The starting design was a nanobody of 125 residues with no reliably modelled position on its target, a SAM domain-containing protein from Dreissena polymorpha. All structures and binding outcomes here are in silico predictions, not measurements.

Target: MSALTPSSYLMTQILNTDQETQSTNMDKIKTLTMNEIGDILRLLKLDEYVETFKDNQVDGAILTSLERDDLVNELGMKKLQATRIFMYMSEGHIPK

Starting nanobody: DVQLVESGGGLVQPGGSLRLSCAASGRTSNIYAMGWFRQAPGKAREFVVAIDRDGNTKDAVSLEGRFTISRDNAKNTVYLQINSLRPEDTAVYYCASTWFVLGESSRRDDFFDYWGQGTLVTVSS

Predicted complex (target, then binder):
Amino acid sequence: MSALTPSSYLMTQILNTDQETQSTNMDKIKTLTMNEIGDILRLLKLDEYVETFKDNQVDGAILTSLERDDLVNELGMKKLQATRIFMYMSEGHIPK
Amino acid sequence: DVQLVESGGGLVQPGGSLRLSCAASGRTSNIYAMGWFRQAPGKAREFVVAIDRDGNTKDAVSLEGRFTISRDNAKNTVYLQINSLRPEDTAVYYCASTWFVLGESSRRDDFFDYWGQGTLVTVSS
Repeated sequence: MSALTPSSYLMTQILNTDQETQSTNMDKIKTLTMNEIGDILRLLKLDEYVETFKDNQVDGAILTSLERDDLVNELGMKKLQATRIFMYMSEGHIPK
Repeated sequence: DVQLVESGGGLVQPGGSLRLSCAASGRTSNIYAMGWFRQAPGKAREFVVAIDRDGNTKDAVSLEGRFTISRDNAKNTVYLQINSLRPEDTAVYYCASTWFVLGESSRRDDFFDYWGQGTLVTVSS
């Protein structure tokens, strides 16, 4: 994940979060419904894929199991569009 | 890293009103939504209300009508207006932020990543 920089500060933060406080961001995303995934797509300016994701029944559990190549090859996304989803899931990055 | 600082808590009489503030600082570009939770003595922390970047709000059904959230984007600040205060509103009120969209799951406190220290509201007759 892009938040895993080599600095010891970031490694300590990640380990403590995983063991002491809350679910990881991927664990939170896993619980999202198809409608909530659609809302994420709209937030990321990927509105054109909302129907495609719904037709393929992509909820949070499925989305978090996909790789970037799956988004490109199975859902017809461009590489940079798929990257936008992954940056959101890993870092909360929202364009603008 | 996001820091949240609440203010505006205090002692108030039943039927009164109070406005709480929550100022966000740090990496505020990672904030999609901000909201309020409260925890009364001996009770679990409960969701009150949240607002997203576009101004859409979600509130707790049981508190409908008395709790209004608003935001000032220029100051990265949200406000909670509490009207018609009752003794059961006595609680520590916590501001929280998340980078997730507001939906059914956004009423859960484990969807919020950053939390303030809380501000106490006491309603005494």

Residues were numbered sequentially along each chain, not by an antibody scheme. Each variant carried mutations in the nanobody and was compared with the reference, the best design up to that point.

## Variant 1

Relative to the starting design, proline in place of Val101, serine in place of Gly103 and histidine in place of Asp113 made the predicted interaction much stronger. CDR3 now had a defined seat. Pro101 packed against target Asp39, Ile40 and Leu43, Ser103 hydrogen-bonded to target Glu36, and His113 lay against target Asn25 and Lys28, hydrogen-bonding to the former. Proline may also have stiffened the loop, though no mutation could be credited alone. This variant became the reference.

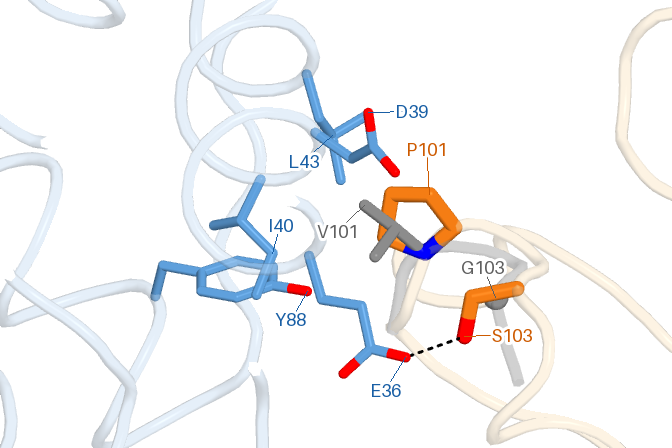
Positions 101 and 103 near target Glu36, Asp39, Ile40 and Leu43, with old side chains gray, new ones orange and target residues blue. Dashes in these pictures mark polar contacts in a single prediction; the discussion ignores those that don't recur across predictions.

## Variant 2

With proline in place of Tyr32 and tryptophan in place of Glu104, predicted affinity was severely compromised. Tyr32 in CDR1 had rested on target Leu43, while Glu104 only grazed target Glu36. The model no longer placed the nanobody reliably, perhaps because proline distorted CDR1 or tryptophan was too bulky.

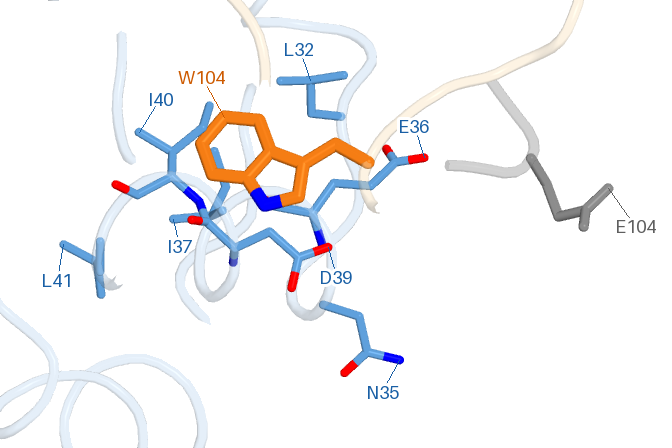
Tryptophan in place of Glu104, overlaid on the reference pose near target Glu36 and Asp39.

## Variant 3

Proline in place of Glu104, glycine in place of Arg107 and tyrosine in place of Phe111 improved predicted affinity. Their contacts did not explain the gain: position 104 still brushed target Glu36, position 107 remained without a steady partner, and the ring at 111 still lay on target Leu32. All three were carried into the new reference.

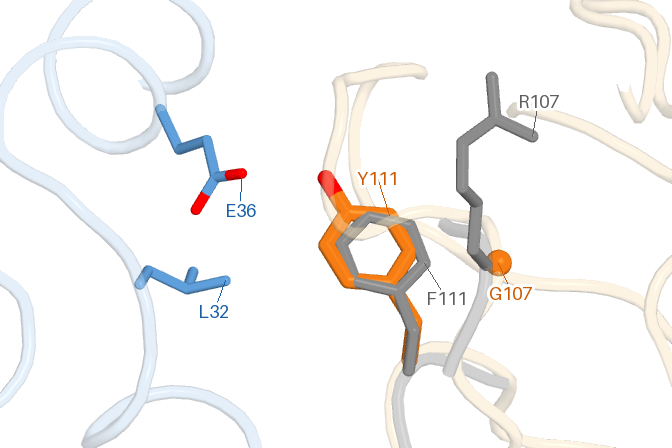
Tyrosine in place of Phe111 and glycine in place of Arg107, with target Leu32 and Glu36.

## Variant 4

The variant with glycine in place of Asn30 and phenylalanine in place of Trp99 was predicted to bind far worse. Asn30 had hydrogen-bonded to the backbone of target Glu91, and Trp99 had covered target Asn25, Tyr88, Glu91 and Gly92. No dependable pose remained. The smaller ring may have underfilled that surface, or glycine may have loosened CDR1.

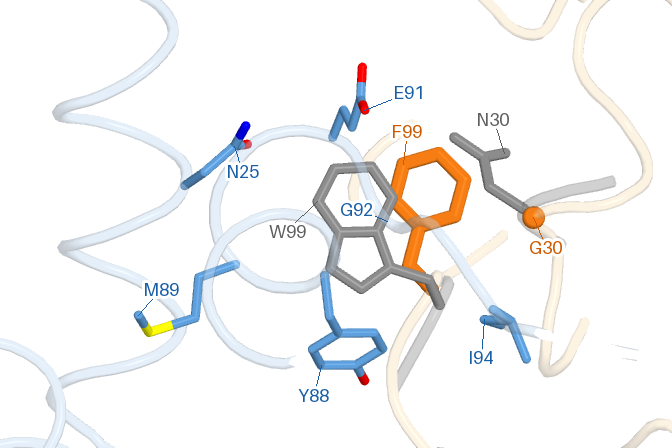
Phe99 and Gly30 overlaid on the reference pose near target Tyr88, Glu91 and Gly92.

## Variant 5

Relative to the reference, glycine in place of both Asn30 and Ser105, with leucine in place of Trp99, made the predicted interaction much weaker. The pose was again uncertain. Leucine offered no flat aromatic face, and Gly105 lacked a hydroxyl for serine's hydrogen bond to target Glu36. Because Gly30 recurred, the role of Trp99 was still not isolated.

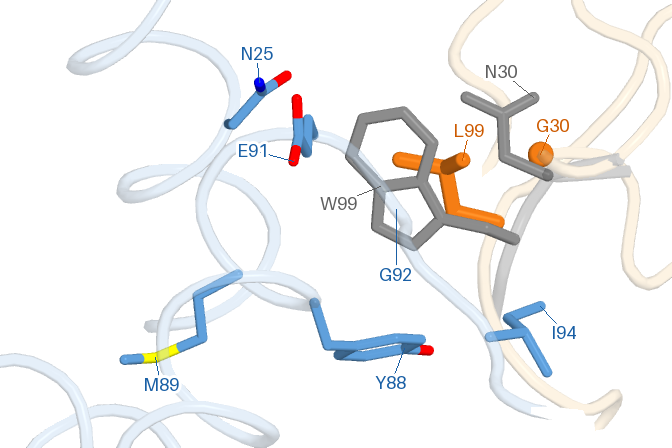
Leu99 and Gly30 overlaid on the reference pose near target Asn25, Tyr88 and Glu91.

## Variant 6

With leucine in place of both Asn30 and Phe100, and glutamine in place of Tyr111, predicted affinity fell sharply. Phe100 had nestled among target Lys28, Ile29, Leu32 and Tyr88, with Tyr111 also covering Leu32. Removing both rings from this largely hydrophobic patch plausibly explained why the nanobody no longer settled, although Leu30 may have contributed.

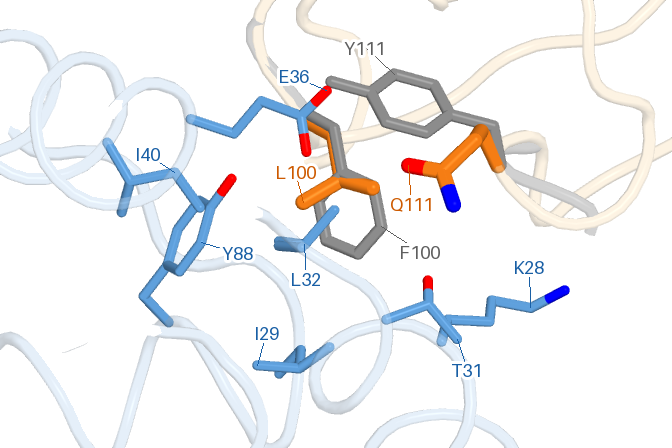
Leu100 and Gln111 overlaid on the reference pose near target Ile29, Leu32 and Tyr88.

## Variant 7

Alanine in place of Ser29, tryptophan in place of Phe100 and tyrosine in place of Pro104 greatly weakened predicted affinity and left the placement uncertain. Ser29 and Pro104 had only skimmed target Ile94 and Glu36, respectively. Tryptophan may have overfilled the Phe100 site, but a large ring at 104 was also suspect, as in variant 2.

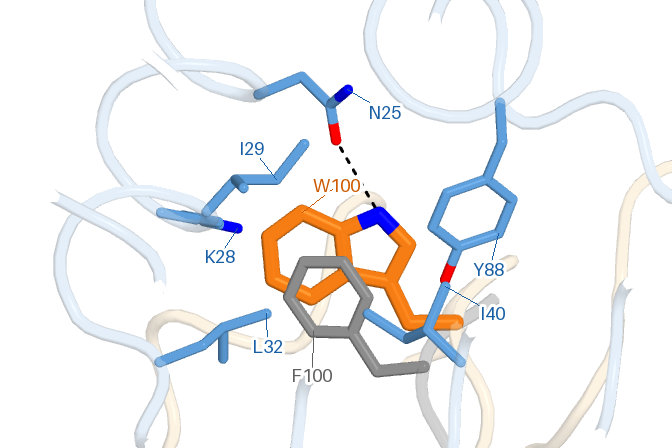
Tryptophan in place of Phe100 among target Lys28, Ile29, Leu32 and Tyr88.

## Variant 8

For the variant with glycine in place of both Asn30 and Ser105, and phenylalanine in place of Tyr111, the modelled interface bound far worse. Phe111 had been compatible with a defined pose in variant 1, so suspicion for its loss here fell on the glycines. They removed side chains that had hydrogen-bonded to target Glu91 and Glu36, and probably made both loops more flexible.

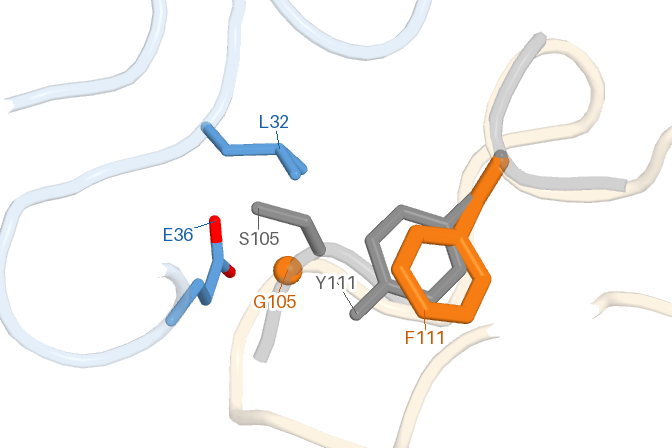
Phe111 and Gly105 overlaid on the reference pose beside target Leu32 and Glu36.

## Variant 9

Compared with the reference, asparagine in place of Pro101, serine in place of Pro104 and isoleucine in place of Phe112 made the predicted interaction much weaker, with no settled pose. Polar asparagine probably suited target Ile40 and Leu43 poorly, and losing both prolines may have relaxed CDR3. Phe112 had hydrogen-bonded to target Lys28 through its own backbone, which isoleucine could in principle also do.

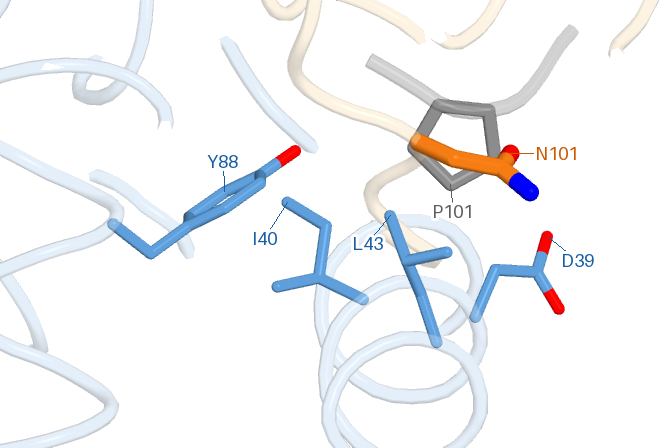
Asparagine in place of Pro101, overlaid on the reference pose near target Asp39, Ile40 and Leu43.

## Variant 10

With glycine in place of Phe100 and glutamate in place of Asp110, predicted affinity was heavily compromised, and the model found no convincing arrangement. Asp110 had made only slight contact with target Lys28, and glutamate preserved its charge. The likelier cause was removing the Phe100 ring from target Ile29, Leu32 and Tyr88.

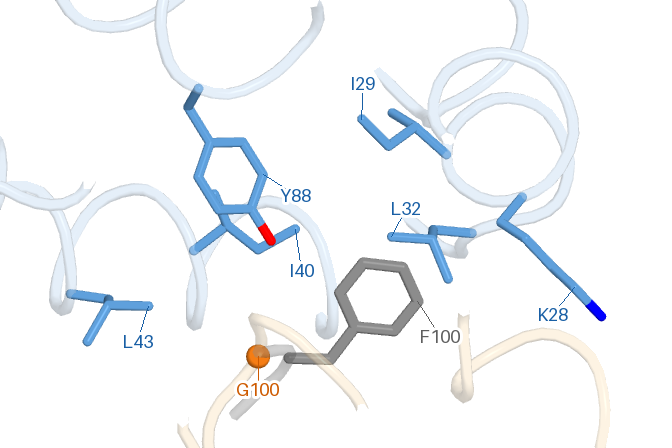
Glycine in place of Phe100, with target Ile29, Leu32 and Tyr88.

## Variant 11

Arginine in place of both Ser29 and Tyr111, with methionine in place of Tyr32, left predicted affinity about the same. Arg111 still packed on target Leu32, and added hydrogen bonds to target Thr31 and a salt bridge to target Glu36. Met32 touched target Leu43 and Ile94. However, Arg29 approached the like charge of target Lys96, and both Trp99 and Phe100 stopped packing on target Tyr88. Gains and losses may have cancelled, and the reference was retained.

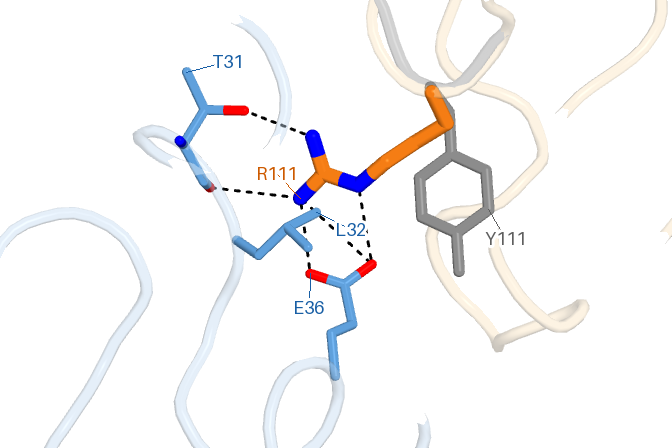
Arginine in place of Tyr111 near target Thr31, Leu32 and Glu36, with the reference overlaid on the variant's pose.

## Variant 12

The variant with histidine in place of Leu102, tyrosine in place of Pro104 and asparagine in place of Arg108 was predicted to bind far worse, and its position was unresolved. Leu102 had lacked a steady partner, whereas Arg108 had hydrogen-bonded to target Thr31, possibly beyond asparagine's reach. An aromatic residue at 104 again accompanied a large loss.

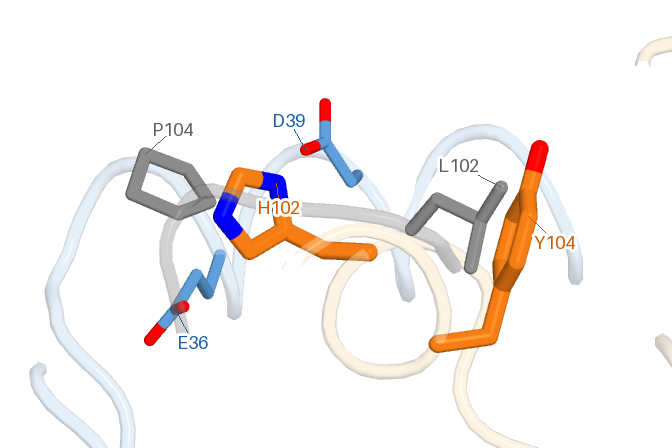
His102 and Tyr104 with target Glu36 and Asp39.

## Variant 13

Relative to the reference, leucine in place of Phe100 and isoleucine in place of both Pro101 and Leu102 made the predicted interaction much weaker. All three positions stayed hydrophobic, yet no reliable pose emerged. This suggested that the surface from target Ile29 to Leu43 required particular shapes, such as a flat ring followed by a rigid proline.

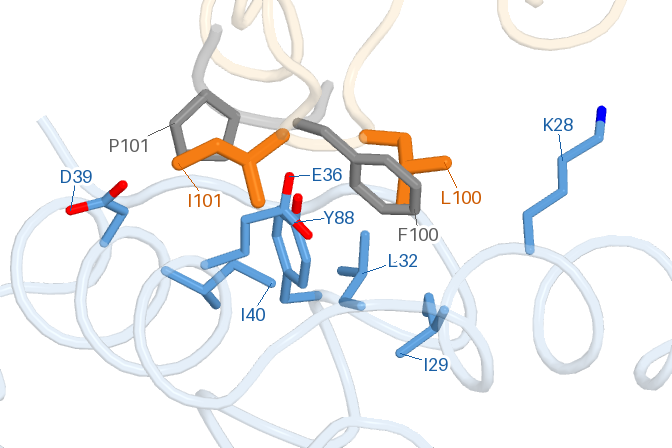
Leu100 and Ile101 near target Ile29, Leu32, Asp39 and Ile40.

## Variant 14

With serine in place of Asn30 and glutamate in place of Pro104, predicted affinity improved. Ser30 gave up the hydrogen bond to the backbone of target Glu91, showing it to be dispensable, and the restored Glu104 merely brushed target Glu36. Meanwhile, nanobody Arg27 gained a hydrogen bond to the Glu91 backbone, and Trp99 gained one to the backbone of target Tyr88. The smaller serine may have allowed this adjustment. Both mutations entered the reference.

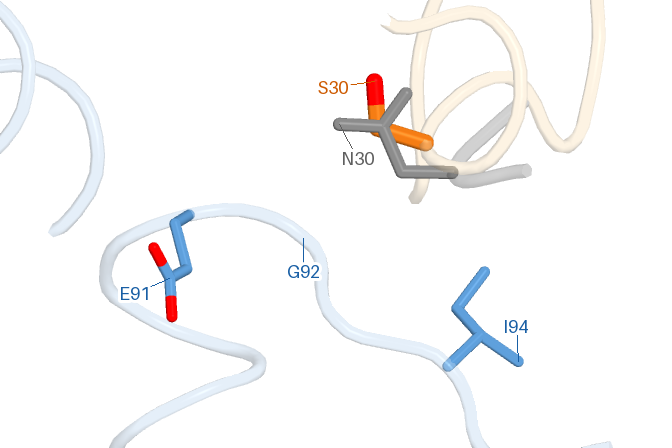
Serine in place of Asn30 near target Glu91, Gly92 and Ile94.

## Variant 15

Phenylalanine in place of Ser30 and leucine in place of both Tyr32 and Asp110 greatly weakened predicted affinity, leaving no trustworthy pose. Phe30 may have crowded target Glu91 and Gly92, while Leu32 of the nanobody lacked the ring that had spanned target Leu43 and Ile94. Asp110 had hydrogen-bonded to target Lys28 through its own backbone, but its charge may also have helped there.

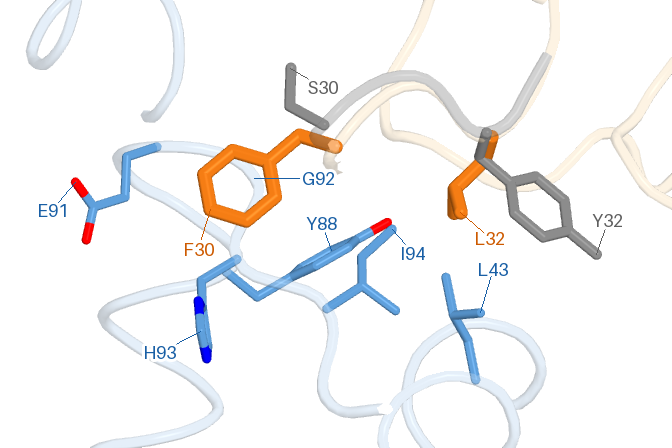
Nanobody Phe30 and Leu32 overlaid on the reference pose near target Leu43, Gly92 and Ile94.

## Variant 16

For the variant with glycine in place of Arg27, phenylalanine in place of Tyr111 and leucine in place of His113, the modelled interface bound far worse. Gly27 lost contact with target Glu91, and Leu113 only grazed target Lys28, where histidine had packed. Phe111 lay against target Lys28 and Leu32. The damage appeared to spread, as Phe100 left target Leu32 and Tyr88, and Trp99 lost its hydrogen bond to the Tyr88 backbone.

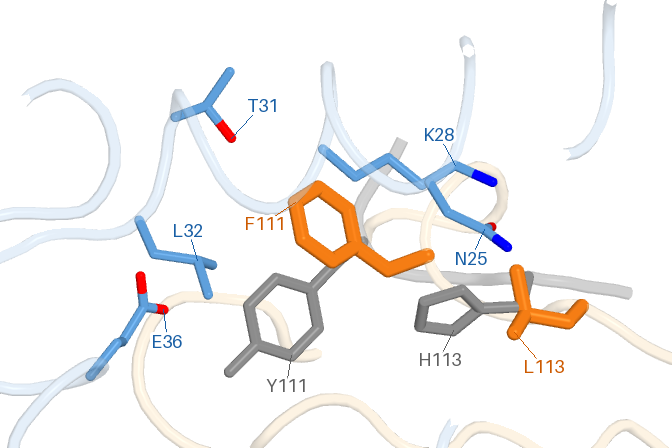
Phe111 and Leu113 near target Asn25, Lys28 and Leu32.

## The final design

Variant 14 was the best overall, with a confidently modelled interface and far stronger predicted binding than the start. It differed from the start by Ser30, Pro101, Ser103, Gly107, Tyr111 and His113.

Final nanobody: DVQLVESGGGLVQPGGSLRLSCAASGRTSSIYAMGWFRQAPGKAREFVVAIDRDGNTKDAVSLEGRFTISRDNAKNTVYLQINSLRPEDTAVYYCASTWFPLSESSGRDDYFHYWGQGTLVTVSS

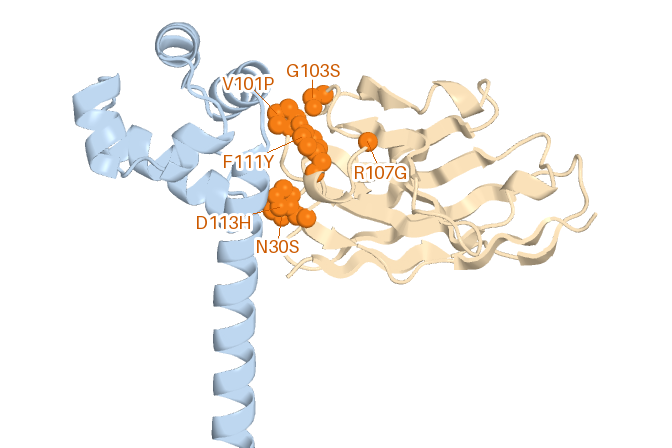
The final complex, with the target pale blue, the nanobody pale orange and side chains differing from the start as orange spheres.

Because mutations always came in groups, preferences at single positions remained inferences. The predictions favored a CDR3 core on the target's helices: tryptophan at 99 against target Tyr88 and Glu91, phenylalanine at 100 against target Ile29 and Leu32, and proline at 101 against target Ile40 and Leu43.

Around this core, they favored serines at 103 and 105 for target Glu36, arginine at 108 for target Thr31, and histidine at 113 for target Lys28, which the backbone at 110 and 112 also engaged. Tyrosine at 111 covered target Leu32, though arginine was tolerated. In CDR1, they favored arginine at 27 for target Glu91, a small polar residue at 30, and tyrosine, or possibly methionine, at 32 for target Leu43 and Ile94.

The changes to avoid, as far as the predictions showed, were replacements at 99 to 101, aromatic residues at 104, glycine at 27, 30 or 105, and large hydrophobic side chains at 30.